A serine sits on the exposed edge of a strand in our target, a DUF7352 domain-containing protein from an unclassified Caudoviricetes virus, and it offers a partner both its backbone and its hydroxyl. Around it lie acidic residues and small nonpolar surfaces. We follow a minibinder of 93 residues as it changes against this site.

The target sequence: MITIWKYTVPVTDSTGFIVKDAKLICVLSAALTPNTDPRKHEIDIWVVVDRSQITEPLTVPIEIRGTGNPLFEVGDFIGTVRDGDFLVWHVFTGADFKGWKVANYG

The starting binder: GRKKREIIFLLFGIENVDELIKKLKKKARELVKPDDEVHVIALSPNQDLSDLGIDPKEANVYMMRIEDGEITIKGVRYTEESALKLAEEFVKN

This is the structural model for those sequences.
């Protein structure tokens, strides 16, 4: 079964999540995690998975960069999210994790 | 494709974690083989990884090694010394 899962990551330069109990098909998009604590900065990331295939745990590295910061060691672009009035985060996969923005359905 | 050895550092709830990530990446580069895949990432403690033996309440620095389909995981409570020592013992073996 093909479906969409959500992962939440902290806003740090190098972060990520682990996909288990399904096969990762592609990475979709990113948005700021809604939060009642304004000091918590988190980003939601949605992915497409196939629940009919159970594979080894897969680490999905995520790199987050503020506007104007050096842009090294990043992979595919996922999206840009606003975090309040003054902060903007640009979200990428890790440098070694490319080719996951295009769904390969056949 | 052919599977590589993967070494993943999983960091939970560490203050100034970007500095630790830099140090662990540097240490890992000194220890790993050229074909090894290395990741050093901060994770949300809310992702449930208990079936892998990961519990952020018990330890907040984990190292996961995946080699030939075998997964090995070990955790420590963070100090700079314990995190770097874990890297040395775990990556070399």
């Amino acid at each position: 079964m093909i479906t969409i899962w959500k992962y939440t990551v902290p806003v740090t330069d190098s972060t990520g999540f682990i996909v288990k109990d399904a096969k990762l098909i592609c990475v979709l998009s990113a948005a700021l995690t809604p939060n009642t604590d304004p000091r918590k900065h988190e980003i939601d990331i949605w992915v497409v998975v196939d629940r009919s295939q159970i594979t080894e745990p897969l680490t999905v590295p995520i790199e987050i960069r503020g506007t104007g910061n050096p842009l090294f060691e990043v992979g595919d672009f996922i999206g840009t999210v606003r975090d309040g009035d003054f902060l903007v985060w640009h979200v990428f996969t890790g440098a070694d994790f490319k080719g996951w923005k295009v769904a390969n359905y056949g | 494709g052919r599977k590589k050895r993967e070494i993943i550092f999983l960091l939970f709830g560490i203050e100034n974690v970007d500095e630790l990530i830099k140090k662990l990446k540097k240490k890992a580069r000194e220890l790993v083989k050229p074909d090894d895949e290395v990741h050093v990432i901060a994770l949300s403690p809310n992702q449930d990884l208990s079936d892998l033996g990961i519990d952020p309440k018990e330890a907040n620095v984990y190292m996961m090694r995946i080699e030939d389909g075998e997964i090995t995981i070990k955790g420590v409570r963070y100090t700079e010394e314990s995190a770097l020592k874990l890297a040395e013992e775990f990556v070399k073996n």

Every structure and outcome here is predicted by a model, and none has been checked by experiment.

At the start, the binder's second strand pairs with the target backbone at Ser14 and Gly16. Its first helix lies beside target Asp13, and a loop reaches across target Ile18, Lys20 and Pro57. All substitutions are in the binder, and each trial is built on and compared with the best design so far, which we call the baseline.

## Trial 1: Leu49, Asp51, Leu52

We begin in that loop with p.Leu49His + p.Asp51Tyr + p.Leu52Val. Leu49 rests against target Ile18 and Lys20, Asp51 forms a salt bridge with the same lysine, and Leu52 meets target Pro57.

The calculation strongly disfavors the variant and cannot place it reliably. Giving up both leucines and a charge pair may be too costly, but we cannot apportion the loss.

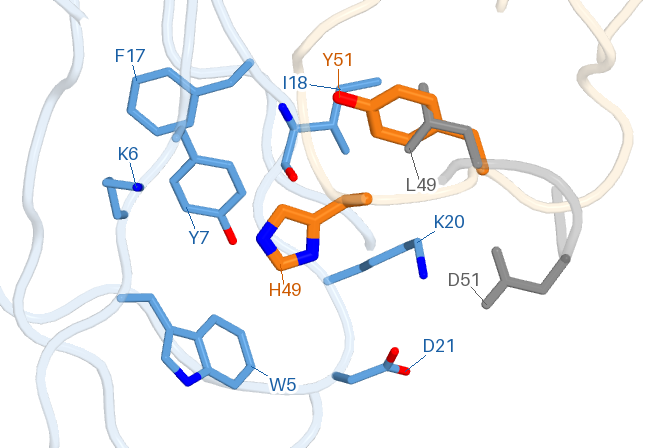
Binder p.Asp51Tyr + p.Leu49His, overlaid on the earlier pose, with old side chains gray, new ones orange, and target residues including Ile18, Lys20 and Asp21 blue. The close-ups each come from a single predicted structure, whose polar contacts are dashed; some don't hold up in repeat predictions, and the text doesn't count them.

## Trial 2: Val40, Gln47, Met64

Next comes p.Val40Gln + p.Gln47Val + p.Met64Glu. Gln47 lies against target Tyr7 and hydrogen bonds to the backbone of target Ile18, while the other two only graze the target.

This design comes out far behind, with no dependable bound arrangement. Valine cannot supply the glutamine's hydrogen bond, and polar groups on two strands might also unsettle the binder's fold.

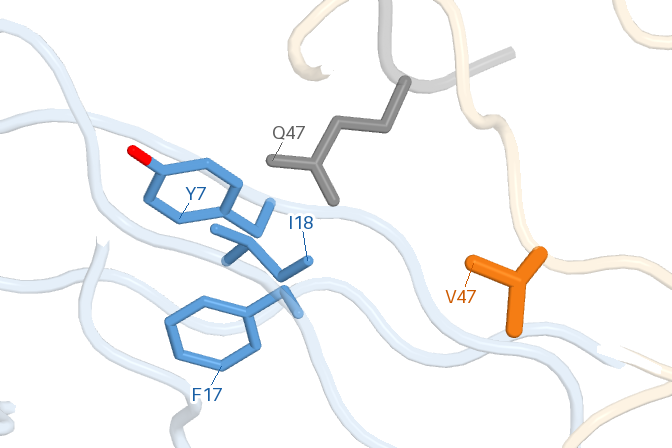
Binder p.Gln47Val, overlaid on the earlier pose, beside target Tyr7, Phe17 and Ile18.

## Trial 3: Lys3, Leu10, Ile71

Consider p.Lys3Leu + p.Leu10Phe + p.Ile71Ala. Lys3 pairs with target Glu56, Leu10 touches target Ile18, and Ile71 leans on target Pro57.

By the model, binding becomes much less likely. The placement is too uncertain to read contacts from; a lost charge, a bulkier ring and a shortened side chain are all possible causes.

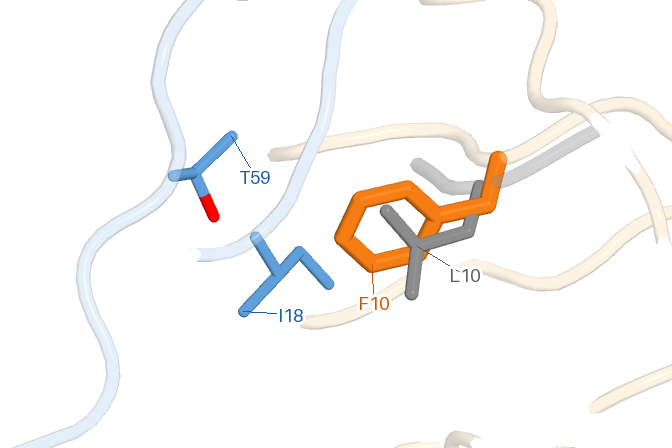
Binder p.Leu10Phe with target Ile18 and Thr59.

## Trial 4: Ile8, Asp18, Ala42

Now take p.Ile8Thr + p.Asp18His + p.Ala42Asp. Ile8 sits against target Thr59. Asp18 hydrogen bonds to the backbone of target Asp13, bringing like charges close, and Ala42 bonds through its backbone to target Ser14, Thr15 and Gly16.

The variant comes out ahead in the prediction, and all three substitutions enter the baseline. Binder Thr8 adds a hydrogen bond to target Thr59, and His18 lies against target Thr12 and Asp13. Asp42 hydrogen bonds to target Thr12 and keeps the backbone links except that to Gly16. Elsewhere, binder Gly69 gains a backbone bond to target Glu56, while Val17 leaves target Thr12. Less repulsion and better polar pairing plausibly share the credit.

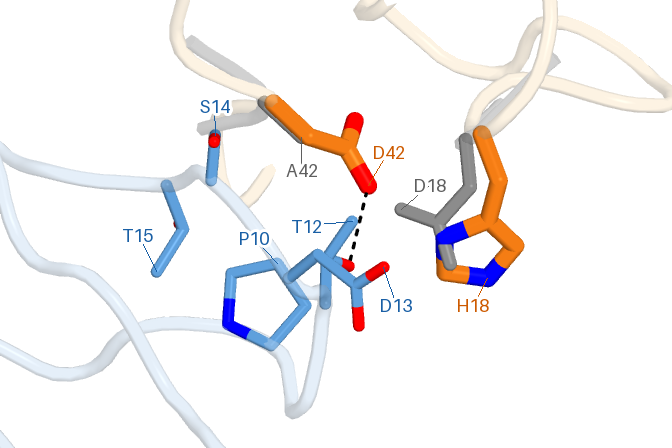
Binder p.Ala42Asp + p.Asp18His with target Pro10 and Thr12 through Thr15.

## Trial 5: Leu10, His18, Ile21

On this new baseline we examine p.Leu10Tyr + p.His18Asp + p.Ile21Val. The outgoing residues touch the target at Ile18, at Thr12 and Asp13, and at Ser14, respectively.

The combination is heavily disfavored by the calculation. Tyr10 hydrogen bonds to target Thr59, but binder Thr8 loses its own bond there. Val21 still reaches target Ser14. Asp18 again brings negative charge beside target Asp13, a likely contributor.

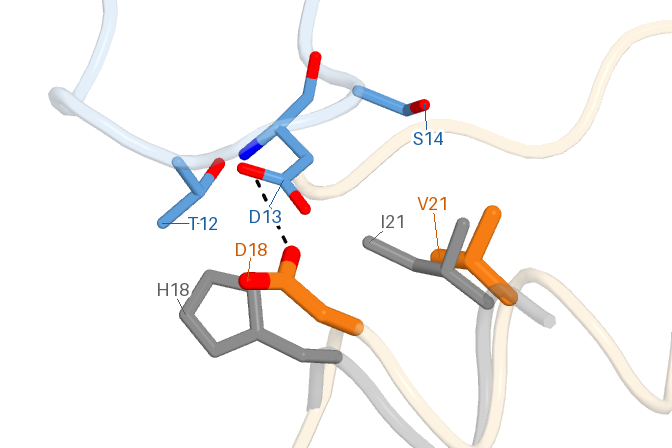
Binder p.His18Asp + p.Ile21Val near target Thr12, Asp13 and Ser14.

## Trial 6: Glu6, Asp42, Ile71

Here we have p.Glu6Arg + p.Asp42Glu + p.Ile71Phe. Glu6 bonds to the backbone of target Thr59, Asp42 to target Thr12 and the strand edge, and Ile71 contacts target Pro57.

The prediction comes out about level, so the baseline stays. Arg6 forms a salt bridge with target Glu56, binder Glu42 preserves the aspartate's hydrogen bonds, and Phe71 still covers the proline. Binder Leu10 and Gly69 lose their contacts, so gains and losses may cancel.

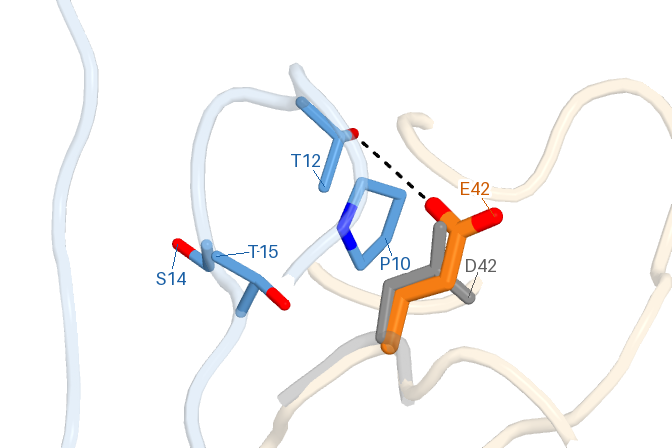
Binder p.Asp42Glu with target Pro10, Thr12, Ser14 and Thr15.

## Trial 7: Asn46, Val91

We turn to p.Asn46Asp + p.Val91Leu. Asn46, in a loop, just brushes target Thr8, and Val91, on the second helix, has no consistent partner on the target.

The calculation favors this pair, and both are carried forward. The contacts do not explain why: Asp46 sits near the like charge of target Glu42, and Leu91 remains off the interface.

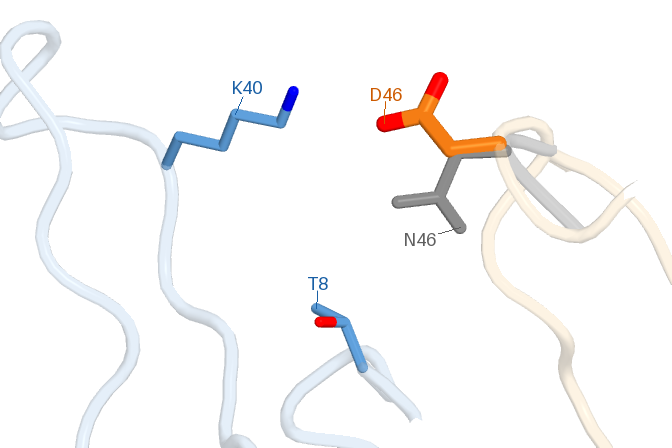
Binder p.Asn46Asp near target Thr8 and Lys40.

## Trial 8: Leu49

The single substitution p.Leu49Ile exchanges the leucine lying on target Ile18 and Lys20 for its isomer.

It falls far behind in the prediction. Ile49 only skims those partners, binder Leu52 leaves target Pro57, and Asp42 loses its hydrogen bond to target Thr12. Isoleucine is similarly greasy but branches closer to the backbone, which suggests that shape matters in this loop.

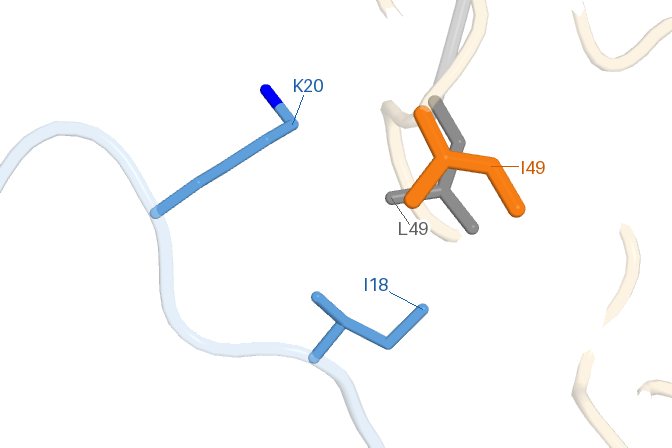
Binder p.Leu49Ile beside target Ile18 and Lys20.

## Trial 9: Lys25, Leu52

What about p.Lys25Arg + p.Leu52Trp? Lys25, on the first helix, hydrogen bonds to target Ser14 and pairs with target Glu63. Leu52 rests on target Pro57.

The model finds this design much less likely to bind. Arg25 bridges target Glu63 and Glu73 but gives up the serine, and Trp52 spans target Lys20 and Pro57. Meanwhile binder Ile41, Leu49 and Asp51 each lose packing, so the larger side chains may disturb the wider fit.

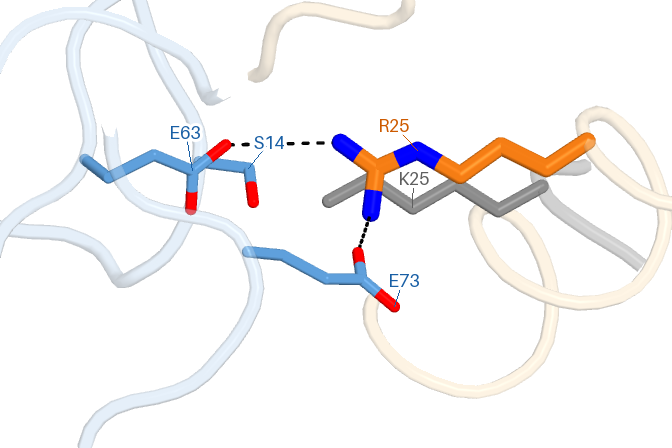
Binder p.Lys25Arg with target Ser14, Glu63 and Glu73.

## Trial 10: Ser44

With p.Ser44Asp we replace a loop serine that makes only glancing contact with target Thr8, Pro10 and Glu42.

The substitution is disfavored by the calculation. Asp44 puts its carboxylate near target Glu42, and repulsion is the likely cost, even though binder Asp46 is no longer close to that glutamate.

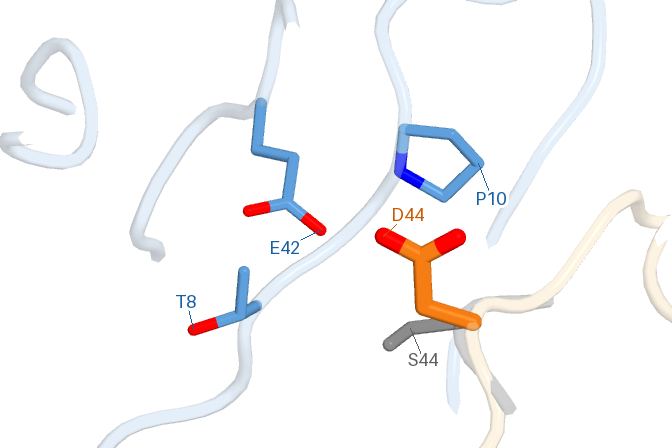
Binder p.Ser44Asp with target Thr8, Pro10 and Glu42.

## Trial 11: Glu6, Asp48, Leu49

Next is p.Glu6Asp + p.Asp48Pro + p.Leu49Asn. In this baseline Glu6 grazes target Pro57 through Thr59, Asp48 brushes target Lys20, and Leu49 covers target Ile18 and Lys20.

This variant comes out behind. None of the new residues holds a lasting target contact, and binder Ile21 and Lys25 release target Ser14. Binder Leu52 and Met64 now reach target Ile18, perhaps partly making up for the missing leucine.

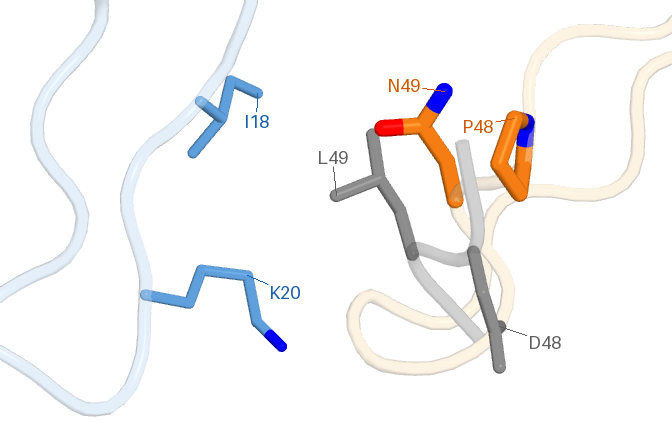
Binder p.Leu49Asn + p.Asp48Pro near target Ile18 and Lys20.

## Trial 12: Thr8, His18, Ile71

In p.Thr8Tyr + p.His18Lys + p.Ile71Trp, the outgoing threonine hydrogen bonds to target Thr59, the histidine now bonds to target Asp13, and the isoleucine touches target Pro57.

Binding is far less likely by the model, which settles on no trustworthy complex. Lysine could in principle suit the aspartate, but the two large rings may crowd the strand surface.

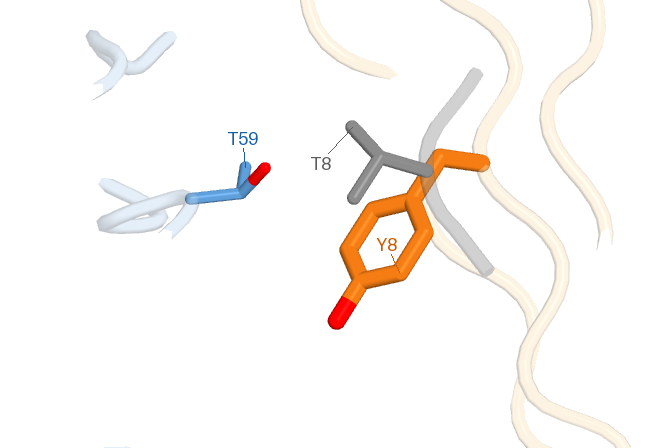
Binder p.Thr8Tyr with target Thr59.

## Trial 13: Thr8, His18, Ile21

Now consider p.Thr8Ile + p.His18Asp + p.Ile21Val. This restores two starting residues in place of those bonding to target Thr59 and Asp13, and trims the isoleucine on target Ser14.

The calculation disfavors it sharply and gives no reliable placement. Binder Asp42 is still present, so it appears insufficient to offset these substitutions.

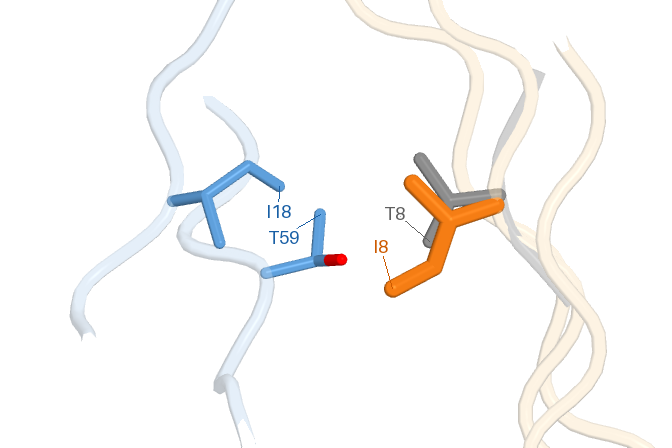
Binder p.Thr8Ile, overlaid on the earlier pose, with target Ile18 and Thr59.

## Trial 14: Ile7, His18

The pair p.Ile7Val + p.His18Asp changes a strand residue with no regular target contact, along with the histidine bonded to target Asp13.

The prediction puts it far behind. Val7 stays off the interface, while Asp18 bonds to the backbone of target Asp13 with the two acids close together, and binder Leu10 leaves target Ile18. This is our clearest suggestion of repulsion at binder position 18, although Val7 could act through the fold.

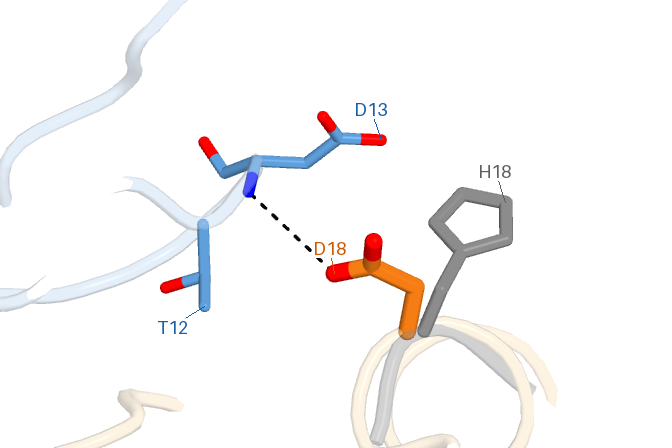
Binder p.His18Asp beside target Thr12 and Asp13.

## Trial 15: Ile21, His39, Asp42

We move to p.Ile21Gln + p.His39Val + p.Asp42Asn. Ile21 contacts target Ser14, and His39 lies over target Thr59 and Pro61. The Asp42 side chain touches target Pro10 and bonds to target Thr12.

This set is strongly disfavored by the calculation. Gln21 bonds to the serine's backbone, and Val39 keeps both partners. Asn42 retains the backbone pairing but loses target Pro10 and Thr12, and binder Lys25 loses target Glu63. Since glutamate at position 42 keeps the threonine bond, a carboxylate may be the better acceptor there.

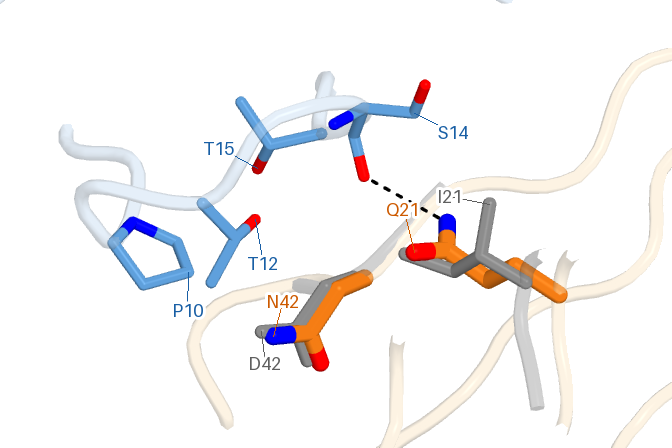
Binder p.Asp42Asn + p.Ile21Gln with target Pro10, Thr12, Ser14 and Thr15.

## Trial 16: Glu6, Ser44

Both residues replaced in p.Glu6Arg + p.Ser44Ala touch the target only lightly, Glu6 at Pro57 through Thr59 and Ser44 at Thr8, Pro10 and Glu42.

The design is much less likely to bind, by the model. Arg6 again pairs with target Glu56, Ala44 scarcely reaches target Pro10, and binder Asp42 slips off that proline. Arg6 also appears in the level result of trial 6, so suspicion falls on the alanine, though neither is tested alone.

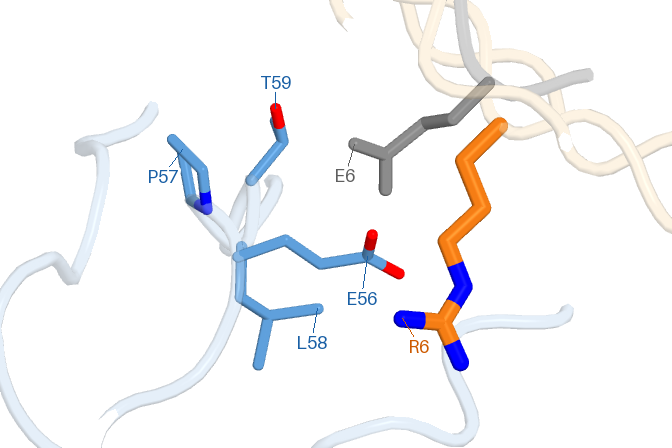
Binder p.Glu6Arg with target Glu56 through Thr59.

## Trial 17: Ser44

The substitution p.Ser44Leu acts on the same serine, at the fringe of target Thr8, Pro10 and Glu42.

It is favored by the calculation and joins the baseline. Leu44 settles against all three, and against target Val9 as well. A larger, uncharged side chain seems to cover a surface that serine and alanine hardly reach and where aspartate meets a like charge.

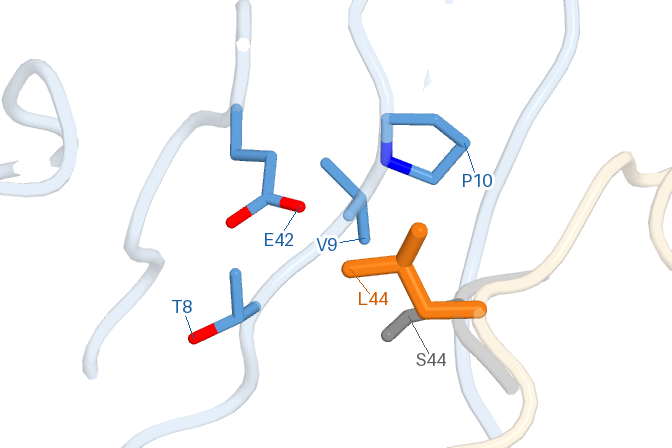
Binder p.Ser44Leu with target Thr8, Val9, Pro10 and Glu42.

## Trial 18: Leu10, Val40

Take p.Leu10Lys + p.Val40Ser. Leu10 lies against target Ile18, and Val40 skims target Ser14 and Thr15.

The pair comes out far behind in the prediction, without a credible bound geometry. Lysine is probably a poor partner for the isoleucine, and removing two nonpolar strand residues may also weaken the fold.

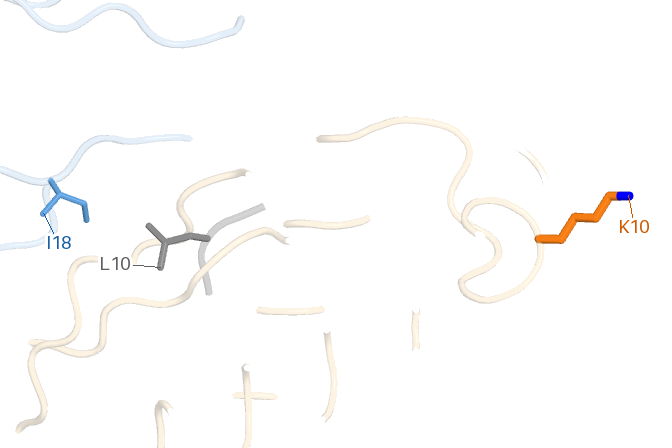
Binder p.Leu10Lys, overlaid on the earlier pose, with target Ile18.

## What this target wants

The best design is that of trial 17, carrying p.Ile8Thr + p.Asp18His + p.Ala42Asp + p.Ser44Leu + p.Asn46Asp + p.Val91Leu. It comes out far ahead of the start, with a confidently predicted interface.

Its sequence: GRKKREITFLLFGIENVHELIKKLKKKARELVKPDDEVHVIDLLPDQDLSDLGIDPKEANVYMMRIEDGEITIKGVRYTEESALKLAEEFLKN

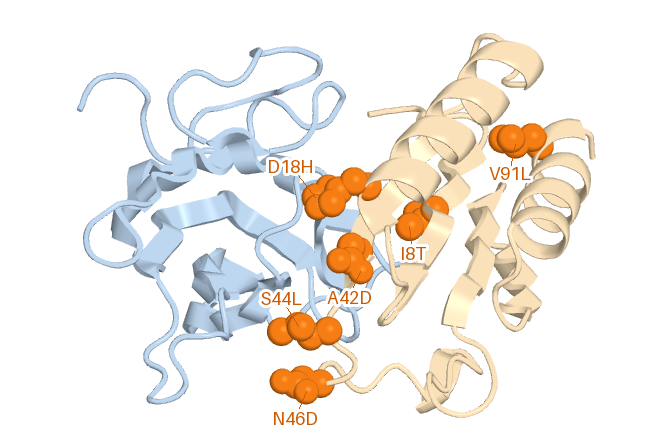
The whole final complex, with the target pale blue, the binder pale orange, and side chains that differ from the start as orange spheres.

The predictions favor a binder strand paired with the target backbone at Ser14 and Thr15, with a carboxylate at binder position 42 reaching target Thr12. They favor histidine at 18 beside target Asp13 and threonine at 8 against target Thr59, although these three arrive together. Binder Lys25 and Arg29 supply positive charge toward target Glu63 and Glu73, and Gln47 bonds to the backbone of target Ile18.

For packing, the clearest computed preferences are leucine at binder position 44, over target Thr8 through Pro10, and leucine at 49, on target Ile18 and Lys20. Binder Leu10, Ile41, Leu52 and Ile71 add nonpolar contact around target Ile18, Pro61 and Pro57. The predictions argue against acids at binder positions 18 and 44 and against replacing Leu49, even with its isomer. More tentatively, they disfavor bulky substitutions that gain a local contact while loosening the packing elsewhere.